Side-chain chemistry at an antibody interface with an Mrr domain protein

A lysine projects from a helix of the target, a type IV restriction endonuclease Mrr domain-containing protein from Campylobacterota, and meets both chains of the starting antibody Fv. Beside it lies a hydrophobic helical face bordered by charged residues and loops. All structures and binding effects described here are computed, by evaluating modelled interfaces, and none is measured.

Target sequence: MKEIVDFVQEKKLVFKSFRPIEIKSLGSRKKIDIYLAVDLKKYYACIIHIKKKSKILTKEALELMVLHEKLELLNDSKIKKKYIYIQAPLCSKAKALMQENKWMVWHQPILSN

Starting Fv: VH: QVQLQESGPGLVKPSETLSLTCTVSGFSMSGYLWHWVRQAPGKGLEWLGVILVSGSTYYNTPFTSRLTISVDTSKNQFSLKLSSVTAADTAVYYCARDVDDYFDHWGQGTLVTVSS VL: EIVLTQSPDFQSVTPKEKVTITCRASQSIGNDLHWYQQKPDQSPKLLIKHVSELVSGIPSRFSGSGSGTDFTLTINSLEAEDAATYYCQQTMDLPFTFGQGTKLEIK

In silico complex, binder last:
């Protein structure tokens, strides 16, 4: 949580509220962090943070977008702002797929260990 | 009761467009992935593509130029169009729901014959 | 694309015998491997998800094992009703792919 908060501040994003969502409450076992936020214009935002060694492929990109749909169901509202911070190897087709679906994708390539 | 049902014409002429609809009952389509799979007579299963409720799609490589999958959430349906069909497209077509990487529900299948 | 190769293509088996079907992936797919049963004129039916997780309602004589590239479906004591075609499926990445199928017949 601290790492994602520091990152969103670095990107100059300001939220009125920012809270973690239990991934299990979305019916998922993925090992990722997901947050529901409200921006200054009172729009909901979905924020996903992934930190792992394995590469993110197109199938996982679809699953991440399904998590946004599940969060909308849980929150009973549209969540127009979609952000993802990826600290993992990322397939270019997966990145393009998410961007085509209006995700703001922030990718930090893994540098040397 | 059946929760996924394929429908559409069973006979299509060569070079025309094959069009099928899958009607989903008893479930909201949001939060799942929706797939089309086909099986030529006496052959194995061939994955065609997937759609999200948002309209995002991914098609199997041989079909990228001919296949369109669409969704109509107001009717709880998703559809397949395959253009420029040949006898090789004769198959039973199945729709399926993807829950957590596996297909837990399948339609009954509908045979589409491409006859010259 | 990830190719799945099943073995054997066909097997004639006596009831009560142990049956083993293998599935080999062209690259590592972790545990994203599922097994389906298809009886004549029916839709495929999910038997096992994620290599070894037996689906509720499926008889315990079915089991799955393996990892990475080599996977096995086992029927410990074949019943006559198990005569069907069996498919493995990978869902590690798109496009999803199926094995070519293994047909089991009685006798």
């Amino acid at each position: 949580m601290k790492e994602i908060v520091d990152f969103v501040q670095e990107k100059k994003l300001v939220f009125k509220s920012f809270r973690p969502i239990e991934i299990k409450s979305l019916g998922s076992r993925k090992k990722i962090d997901i947050y529901l936020a409200v921006d200054l214009k009172k729009y909901y935002a979905c924020i996903i943070h992934i930190k792992k060694k394995s590469k993110i492929l197109t199938k996982e990109a679809l699953e991440l977008m399904v998590l946004h749909e599940k969060l909308e169901l849980l929150n009973d509202s549209k969540i127009k702002k979609k952000y993802i911070y990826i600290q993992a190897p990322l397939c270019s087709k997966a990145k393009a797929l998410m961007q085509e679906n209006k995700w703001m994708v922030w990718h930090q390539p893994i540098l040397s260990n | 009761q059946v929760q996924l049902q394929e429908s559409g014409p069973g006979l299509v002429k060569p070079s025309e467009t094959l069009s099928l609809t899958c009607t989903v009952s008893g479930f909201s389509m949001s939060g799942y992935l929706w797939h089309w799979v086909r099986q030529a007579p006496g052959k194995g299963l061939e994955w065609l593509g997937v759609i999200l409720v948002s309209g995002s799609t991914y098609y199997n490589t041989p079909f990228t130029s001919r296949l369109t999958i669409s969704v109509d959430t107001s009717k709880n349906q998703f559809s397949l169009k395959l253009s420029s069909v040949t006898a090789a497209d004769t198959a039973v077509y199945y729709c399926a729901r993807d829950v957590d990487d596996y297909f837990d529900h399948w339609g009954q299948g509908t045979l589409v014959t491409v006859s010259s | 694309e990830i190719v799945l190769t099943q073995s054997p293509d066909f097997q004639s088996v006596t009831p009560k015998e142990k049956v083993t079907i293998t599935c080999r992936a062209s690259q590592s797919i972790g545990n994203d491997l599922h097994w389906y049963q298809q009886k004549p004129d029916q839709s495929p039916k999910l038997l096992i998800k994620h290599v070894s997780e037996l689906v509720s309602g499926i008889p315990s004589r079915f089991s799955g094992s393996g990892s990475g590239t080599d996977f096995t479906l086992t029927i410990n004591s074949l019943e006559a009703e198990d005569a069907a075609t069996y498919y493995c499926q990978q869902t590690m990445d798109l496009p999803f792919t199926f094995g070519q199928g293994t047909k089991l017949e009685i006798k």

Binder residues carry the prefix H: (heavy chain) or L: (light chain), target residues carry none, and numbering is sequential along each chain. Each round modifies the baseline, the best design so far.

1. The first round combines H:G31N, H:S56K and L:E53K. The backbone of H:Gly31 hydrogen-bonds to Glu69, H:Ser56 hydrogen-bonds to Asn101, and L:Glu53 has no consistent partner. Predicted binding is much weaker, and the starting design remains the baseline. The variant cannot be placed reliably on the target, so its contacts offer no explanation.

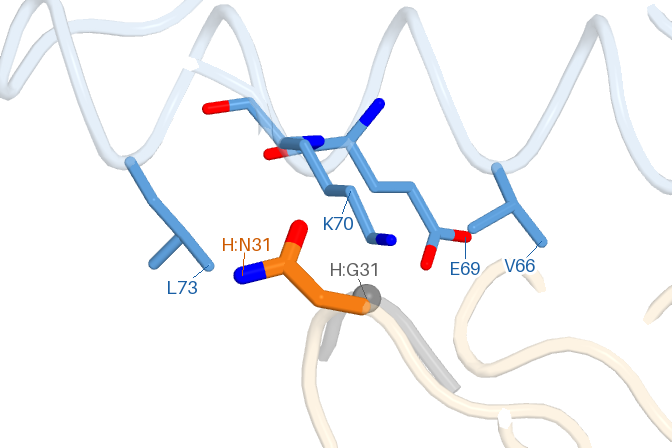
H:G31N, overlaid on the earlier pose near Val66, Glu69, Lys70 and Leu73, with the old residue gray, the new one orange and the target blue. Here and below, any dashes link polar atoms that lie close in one sampled model; only those that persist from model to model count as bonds in the text.

2. H:S30W, L:M92Q and L:D93Y are tried together. H:Ser30 rests against Leu73, L:Met92 grazes Leu57 and Lys59, and L:Asp93 lies against Leu57 while hydrogen-bonding to Thr58 and the backbone of Thr58 and Lys59. The predicted effect is negative, and the set is discarded. The new binding mode is uncertain; losing the aspartate's hydrogen bonds is one possible cause.

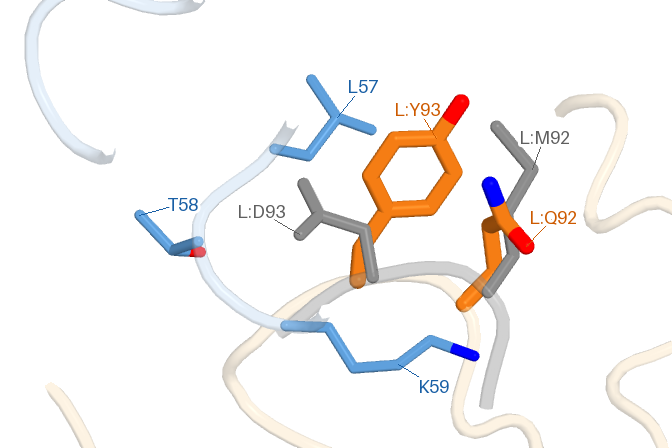
L:D93Y and L:M92Q beside Leu57, Thr58 and Lys59.

3. H:T57Y and H:Y58T exchange neighbouring residues, of which H:Thr57 brushes Leu97 and H:Tyr58 leans on Thr58. The exchange is predicted to be tolerated, without displacing the baseline. H:Tyr57 still only brushes Leu97, and H:Thr58 lightly meets Thr58, Leu62 and Leu97, suggesting that the original ring is dispensable in this setting.

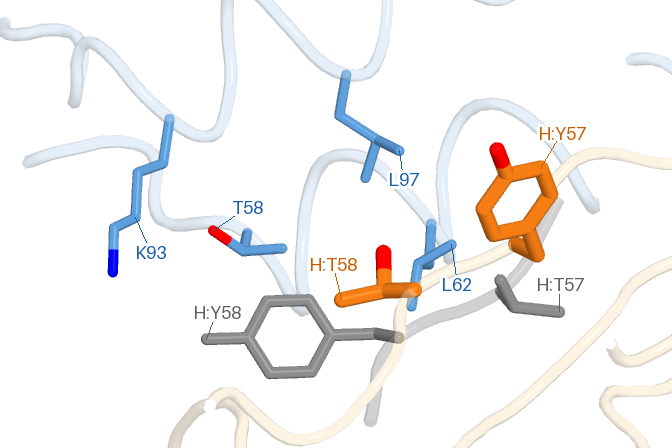
H:Y58T and H:T57Y with Thr58, Leu62, Lys93 and Leu97.

4. The single substitution H:D101S replaces an aspartate that forms a salt bridge with Lys59 and lies close to Glu63. Predicted binding is much stronger, and the variant becomes the baseline. H:Ser101 hydrogen-bonds to both residues. A neutral hydroxyl can donate and accept hydrogen bonds, so it probably suits these opposite charges better than a carboxylate, which attracts one but repels the other.

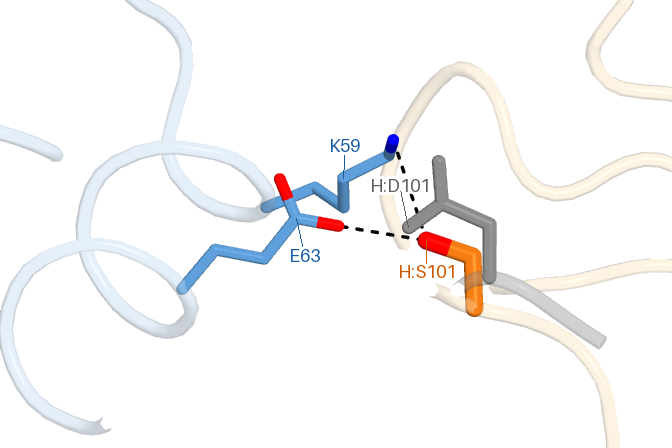
H:D101S beside Lys59 and Glu63.

5. In the same loop, CDR-H3, H:V99D replaces a valine without a regular partner, and H:D100N replaces another aspartate near Glu63. The pair is predicted to strengthen binding and is carried forward. H:Asp99 just reaches Lys70, and H:Asn100 hydrogen-bonds to the Gly27 backbone. Elsewhere, a backbone hydrogen bond forms between H:Gly31 and Lys70, while one between H:Ser54 and Glu69 disappears. Relief of repulsion near Glu63 may contribute, although neither substitution is tested alone.

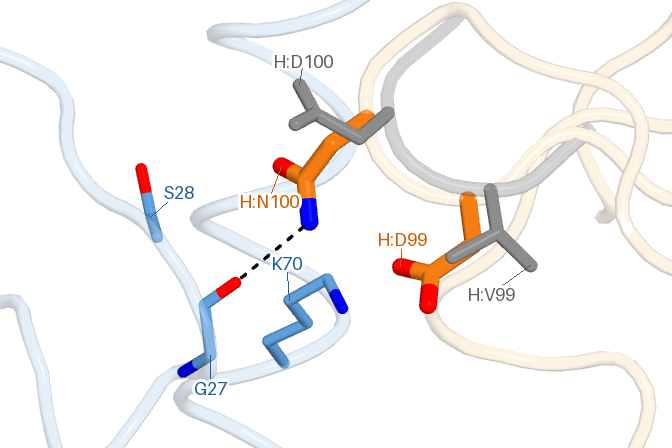
H:D100N and H:V99D with Gly27, Ser28 and Lys70.

6. H:Y58H alters the tyrosine lying against Thr58, and L:D32P an aspartate at the fringe of Lys59. Predicted binding is weaker, so neither is kept. H:His58 maintains the packing, whereas L:Pro32 has no lasting contact. Proline may distort CDR-L1 or remove a mild attraction to Lys59, but the histidine could also be responsible.

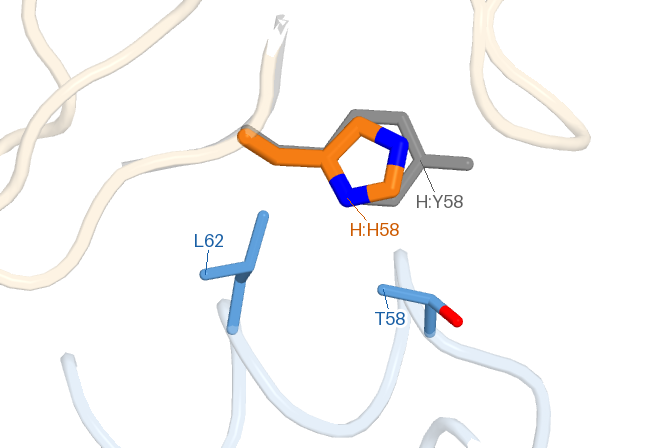
H:Y58H beside Thr58 and Leu62.

7. H:L52I and H:S56V both fall in CDR-H2, where H:Leu52 covers Leu62, Met65 and Val66, and H:Ser56 hydrogen-bonds to Asn101. The combination is predicted to be advantageous and enters the baseline. H:Ile52 retains Met65 and Val66, while H:Val56 nestles among Leu62, Met65, Leu97 and Asn101. Covering this largely nonpolar patch plausibly repays the lost hydrogen bond.

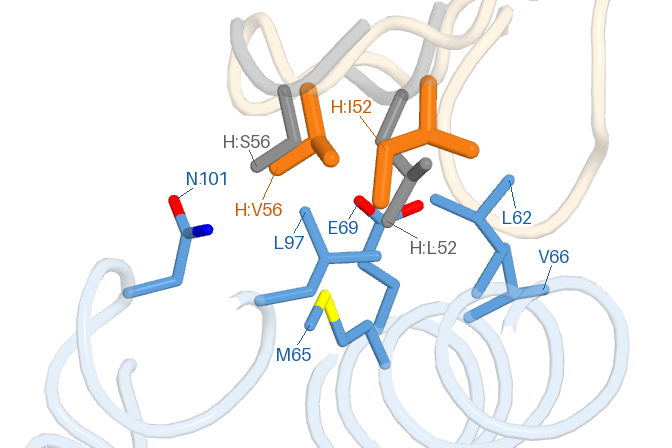
H:L52I and H:S56V with Leu62, Met65, Val66, Leu97 and Asn101.

8. This round makes H:I52L, H:V53G and L:M92R. H:Ile52 sits against Met65 and Val66, H:Val53 skims Glu69, and L:Met92 skims Leu57 and Lys59. Predicted binding is essentially unchanged, and the baseline stands. H:Leu52 adds Leu62 and Glu69, while the other new residues stay peripheral. Hydrogen bonds appear from H:Ser54 to Glu69 and L:Asp93 to Thr58, but H:Leu33 and H:Val56 lose hydrophobic packing, so gains and losses may cancel.

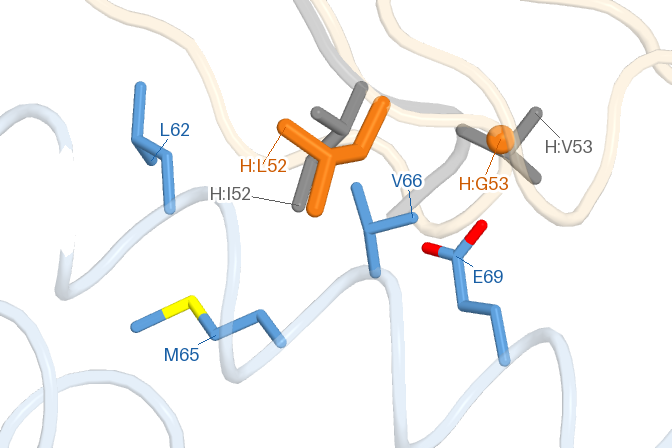
H:I52L and H:V53G with Leu62, Met65, Val66 and Glu69.

9. H:Y32F, H:D98E and L:F96L come next. H:Tyr32 lightly contacts Val66 and Glu69, H:Asp98 has no stable target partner, and L:Phe96 presses against Lys59. The predicted effect is positive, and all three are retained. H:Phe32 remains marginal and L:Leu96 preserves the packing. H:Glu98 forms a salt bridge with Lys59, which loses its hydrogen bond to H:Ser101. Glutamate's longer reach may outweigh its proximity to Glu63, though the gain belongs to the set.

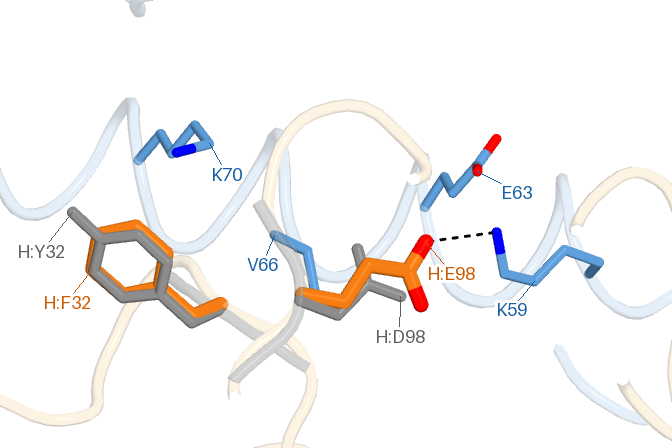
H:Y32F and H:D98E with Lys59, Glu63, Val66 and Lys70.

10. H:G31K and L:T91E change residues that hydrogen-bond through their backbones, H:Gly31 to Glu69 and Lys70, and L:Thr91 to Lys59. The pair is predicted to weaken binding greatly and is rejected. The Fv shifts, leaving H:Lys31 in faint contact with Lys59 and H:Ser30 off Leu73, while L:Glu91 pairs with Lys93. H:Ile52 trades Met65 for Leu62, and H:Asp99 loses a salt bridge to Lys70. The original arrangement apparently cannot accommodate one or both charged side chains.

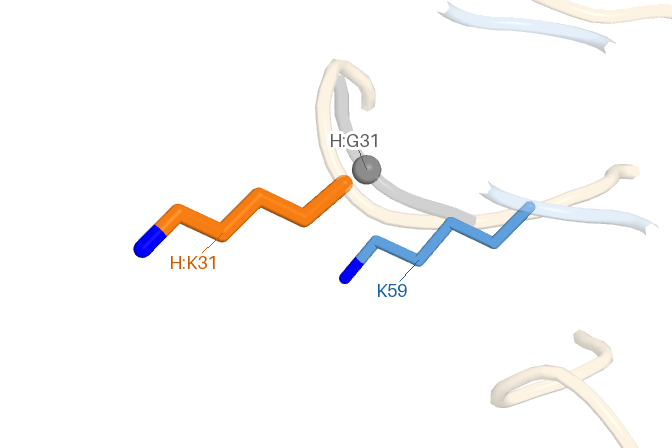
H:G31K near Lys59, with the previous binder overlaid on the new pose.

11. H:G31Y is combined with L:E53D and L:D93Q. In the baseline, H:Gly31 bonds to Glu69 and Lys70, L:Glu53 forms a salt bridge with Arg29, and L:Asp93 rests on Leu57. Predicted binding is far weaker, and the variant is dropped. H:Tyr31 lies against Lys70 and Leu73, which lose H:Asp99 and H:Ser30 respectively. L:Gln93 keeps Leu57, but L:Asp53 loses Arg29 and H:Ser101 loses Glu63. Crowding by tyrosine and the shorter reach of aspartate are both plausible causes.

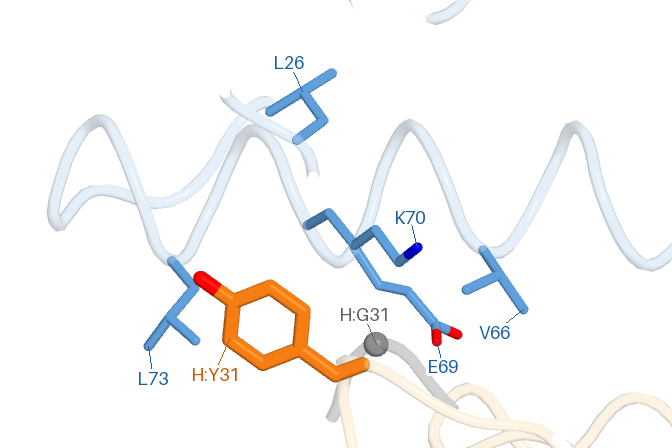
H:G31Y among Leu26, Val66, Glu69, Lys70 and Leu73.

12. H:S30G removes the small side chain that meets Leu73. The predicted effect is neutral, and serine stays. H:Gly30 only grazes Glu69 and Leu73, while H:Ile52 gains contact with Glu69 and L:Lys49 approaches the similarly charged Arg29. The serine's packing therefore seems minor, and its loss is unlikely to explain the preceding two outcomes.

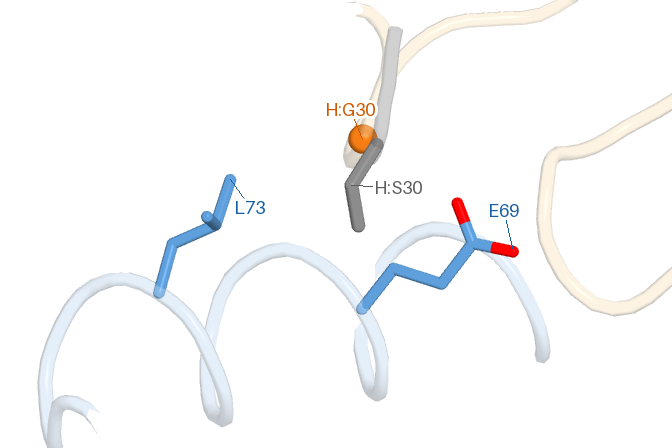
H:S30G beside Glu69 and Leu73.

13. H:G31Q, H:V56M and L:H50D span the site. H:Gly31 bonds to Glu69 and Lys70, H:Val56 occupies the patch around Met65, and L:His50 hydrogen-bonds to Arg29. The set is predicted to be highly damaging and is not adopted. Yet H:Gln31 keeps the backbone bonds and adds packing against Lys70 and Leu73, H:Met56 covers the same patch, and L:Asp50 forms a salt bridge with Arg29. H:Ser101 loses Glu63 and H:Ser30 loses Leu73, but the contacts do not clearly explain so large a decline.

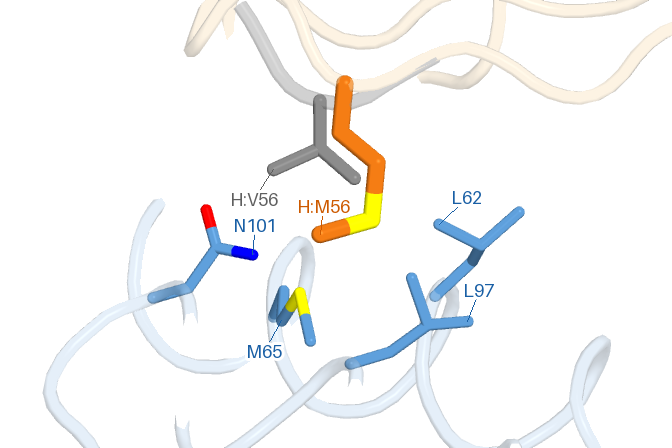
H:V56M among Leu62, Met65, Leu97 and Asn101.

14. H:Y58M and L:L96K replace residues packed against Thr58 and Lys59, respectively. Predicted binding is much weaker, leaving the baseline in place. H:Met58 makes only glancing contacts and L:Lys96 disengages. Despite new packing around Leu62 and Arg29, H:Glu98 loses Lys59, H:Ser101 loses Glu63 and L:Leu94 loses Thr58. A positive charge introduced beside Lys59 probably disturbs this network, although its effect is not isolated.

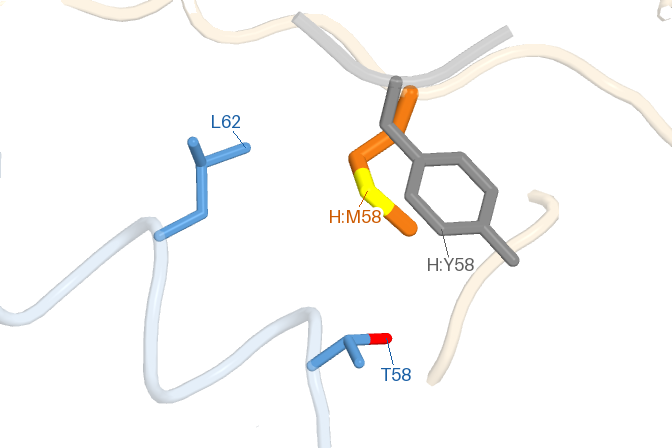
H:Y58M beside Thr58 and Leu62.

15. H:F32N, H:L33V and H:N100D are made together. H:Phe32 skirts Val66, Glu69 and Lys70, H:Leu33 covers Leu62 and Val66, and H:Asn100 bonds to the Gly27 backbone. The substitutions are predicted to be tolerated but are not carried forward. H:Asn32 and H:Val33 make little contact, and polar links to Lys59 and Lys70 are lost. A salt bridge from H:Asp100 to Arg29, rather than the earlier repulsion from Glu63, may compensate, along with H:Val50 and H:Ile52 closing onto Leu62.

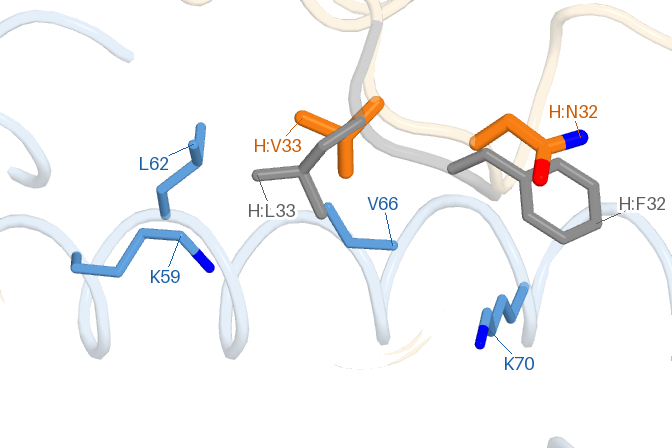
H:L33V and H:F32N with Lys59, Leu62, Val66 and Lys70.

16. H:V50M and H:V53N replace valines that just reach Leu62 and Glu69, respectively. Predicted binding hardly changes, and the baseline holds. H:Met50 settles against Leu62 as H:Leu33 leaves it, H:Asn53 remains peripheral, and H:Asn100 gains a hydrogen bond to the Arg29 backbone. Leu62 seems merely to exchange one hydrophobic partner for another.

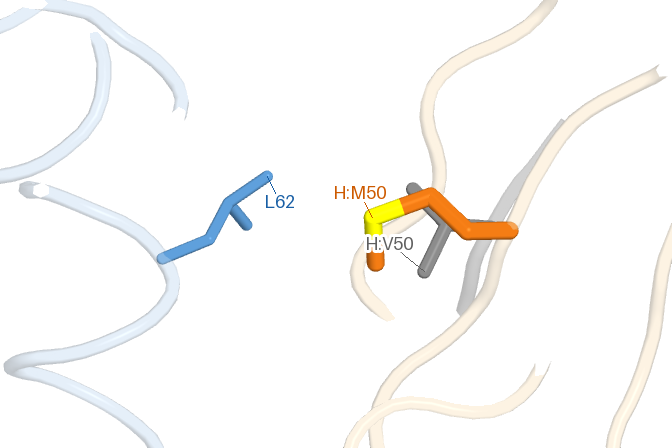
H:V50M beside Leu62.

17. H:I52L and H:V53G return on their own, replacing the isoleucine on Met65 and Val66 and the valine near Glu69. The predicted effect is again neutral, and neither is kept. H:Leu52 extends to Leu62 and Glu69, and L:Leu94 also meets Leu62, but H:Leu33 and H:Val56 withdraw from that leucine. The resemblance to round 8 suggests a similar trade and implies that L:M92R matters little.

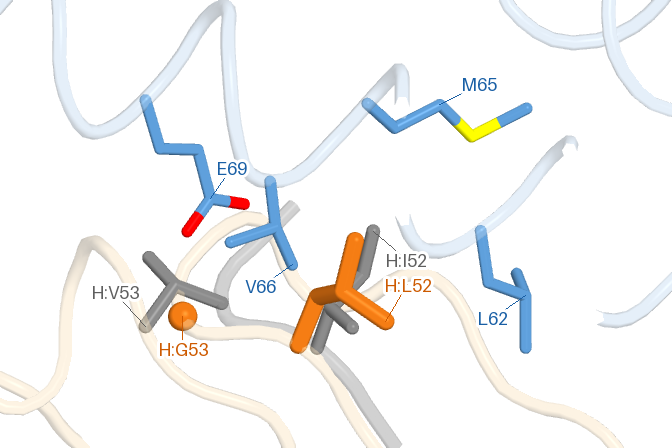
H:I52L and H:V53G facing Leu62, Met65, Val66 and Glu69.

18. H:V56S and H:E98G replace the valine among Leu62, Met65, Leu97 and Asn101 and the glutamate paired with Lys59. Together they are predicted to weaken binding sharply, and both are discarded. H:Ser56 recovers its hydrogen bond to Asn101 but gives up the packing, H:Gly98 has no persistent contact, and H:Leu33 loses Leu62. The hydrophobic cover, the salt bridge or both are therefore likely to matter.

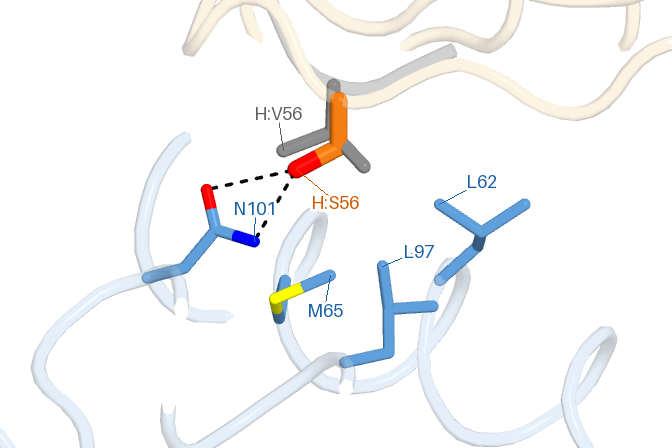
H:V56S among Leu62, Met65, Leu97 and Asn101.

The best design is the baseline established in round 9, with much stronger predicted binding than the starting Fv and a confidently modelled interface. It carries H:Y32F, H:L52I, H:S56V, H:D98E, H:V99D, H:D100N, H:D101S and L:F96L.

Final Fv: VH: QVQLQESGPGLVKPSETLSLTCTVSGFSMSGFLWHWVRQAPGKGLEWLGVIIVSGVTYYNTPFTSRLTISVDTSKNQFSLKLSSVTAADTAVYYCAREDNSYFDHWGQGTLVTVSS VL: EIVLTQSPDFQSVTPKEKVTITCRASQSIGNDLHWYQQKPDQSPKLLIKHVSELVSGIPSRFSGSGSGTDFTLTINSLEAEDAATYYCQQTMDLPLTFGQGTKLEIK

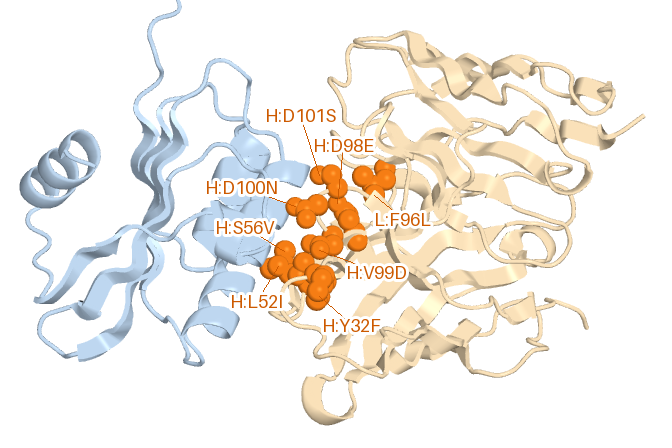
The final complex, with the target pale blue, the binder pale orange and side chains that differ from the start as orange spheres.

The predictions favor a binder that engages Lys59 while limiting repulsion from Glu63. The clearest preference, established by a single substitution, is for the small, neutral H:Ser101 over aspartate. Combined substitutions support a long acidic side chain, H:Glu98, reaching Lys59, while the nonpolar L:Leu94 and L:Leu96 and the backbone of L:Thr91 surround that lysine.

On the helical face formed by Leu62, Met65, Val66 and Leu97, the predictions favor aliphatic cover from H:Leu33, H:Ile52 and H:Val56, with little benefit from redistributing those contacts. The rim takes complementary polar groups: H:Asp99 for Lys70, H:Asn100 for the Gly27 backbone, and L:His50 and L:Glu53 for Arg29. H:Ser30, H:Val53 and L:Met92 appear more permissive.

H:Gly31 is best left without a side chain, since every variant replacing it has much weaker predicted binding, although each carries other substitutions too. With the same reservation, the predictions discourage placing a positive charge at L:Leu96, shortening L:Glu53, replacing L:Asp93 with larger residues, or removing the H:Val56 packing and the H:Glu98 salt bridge together.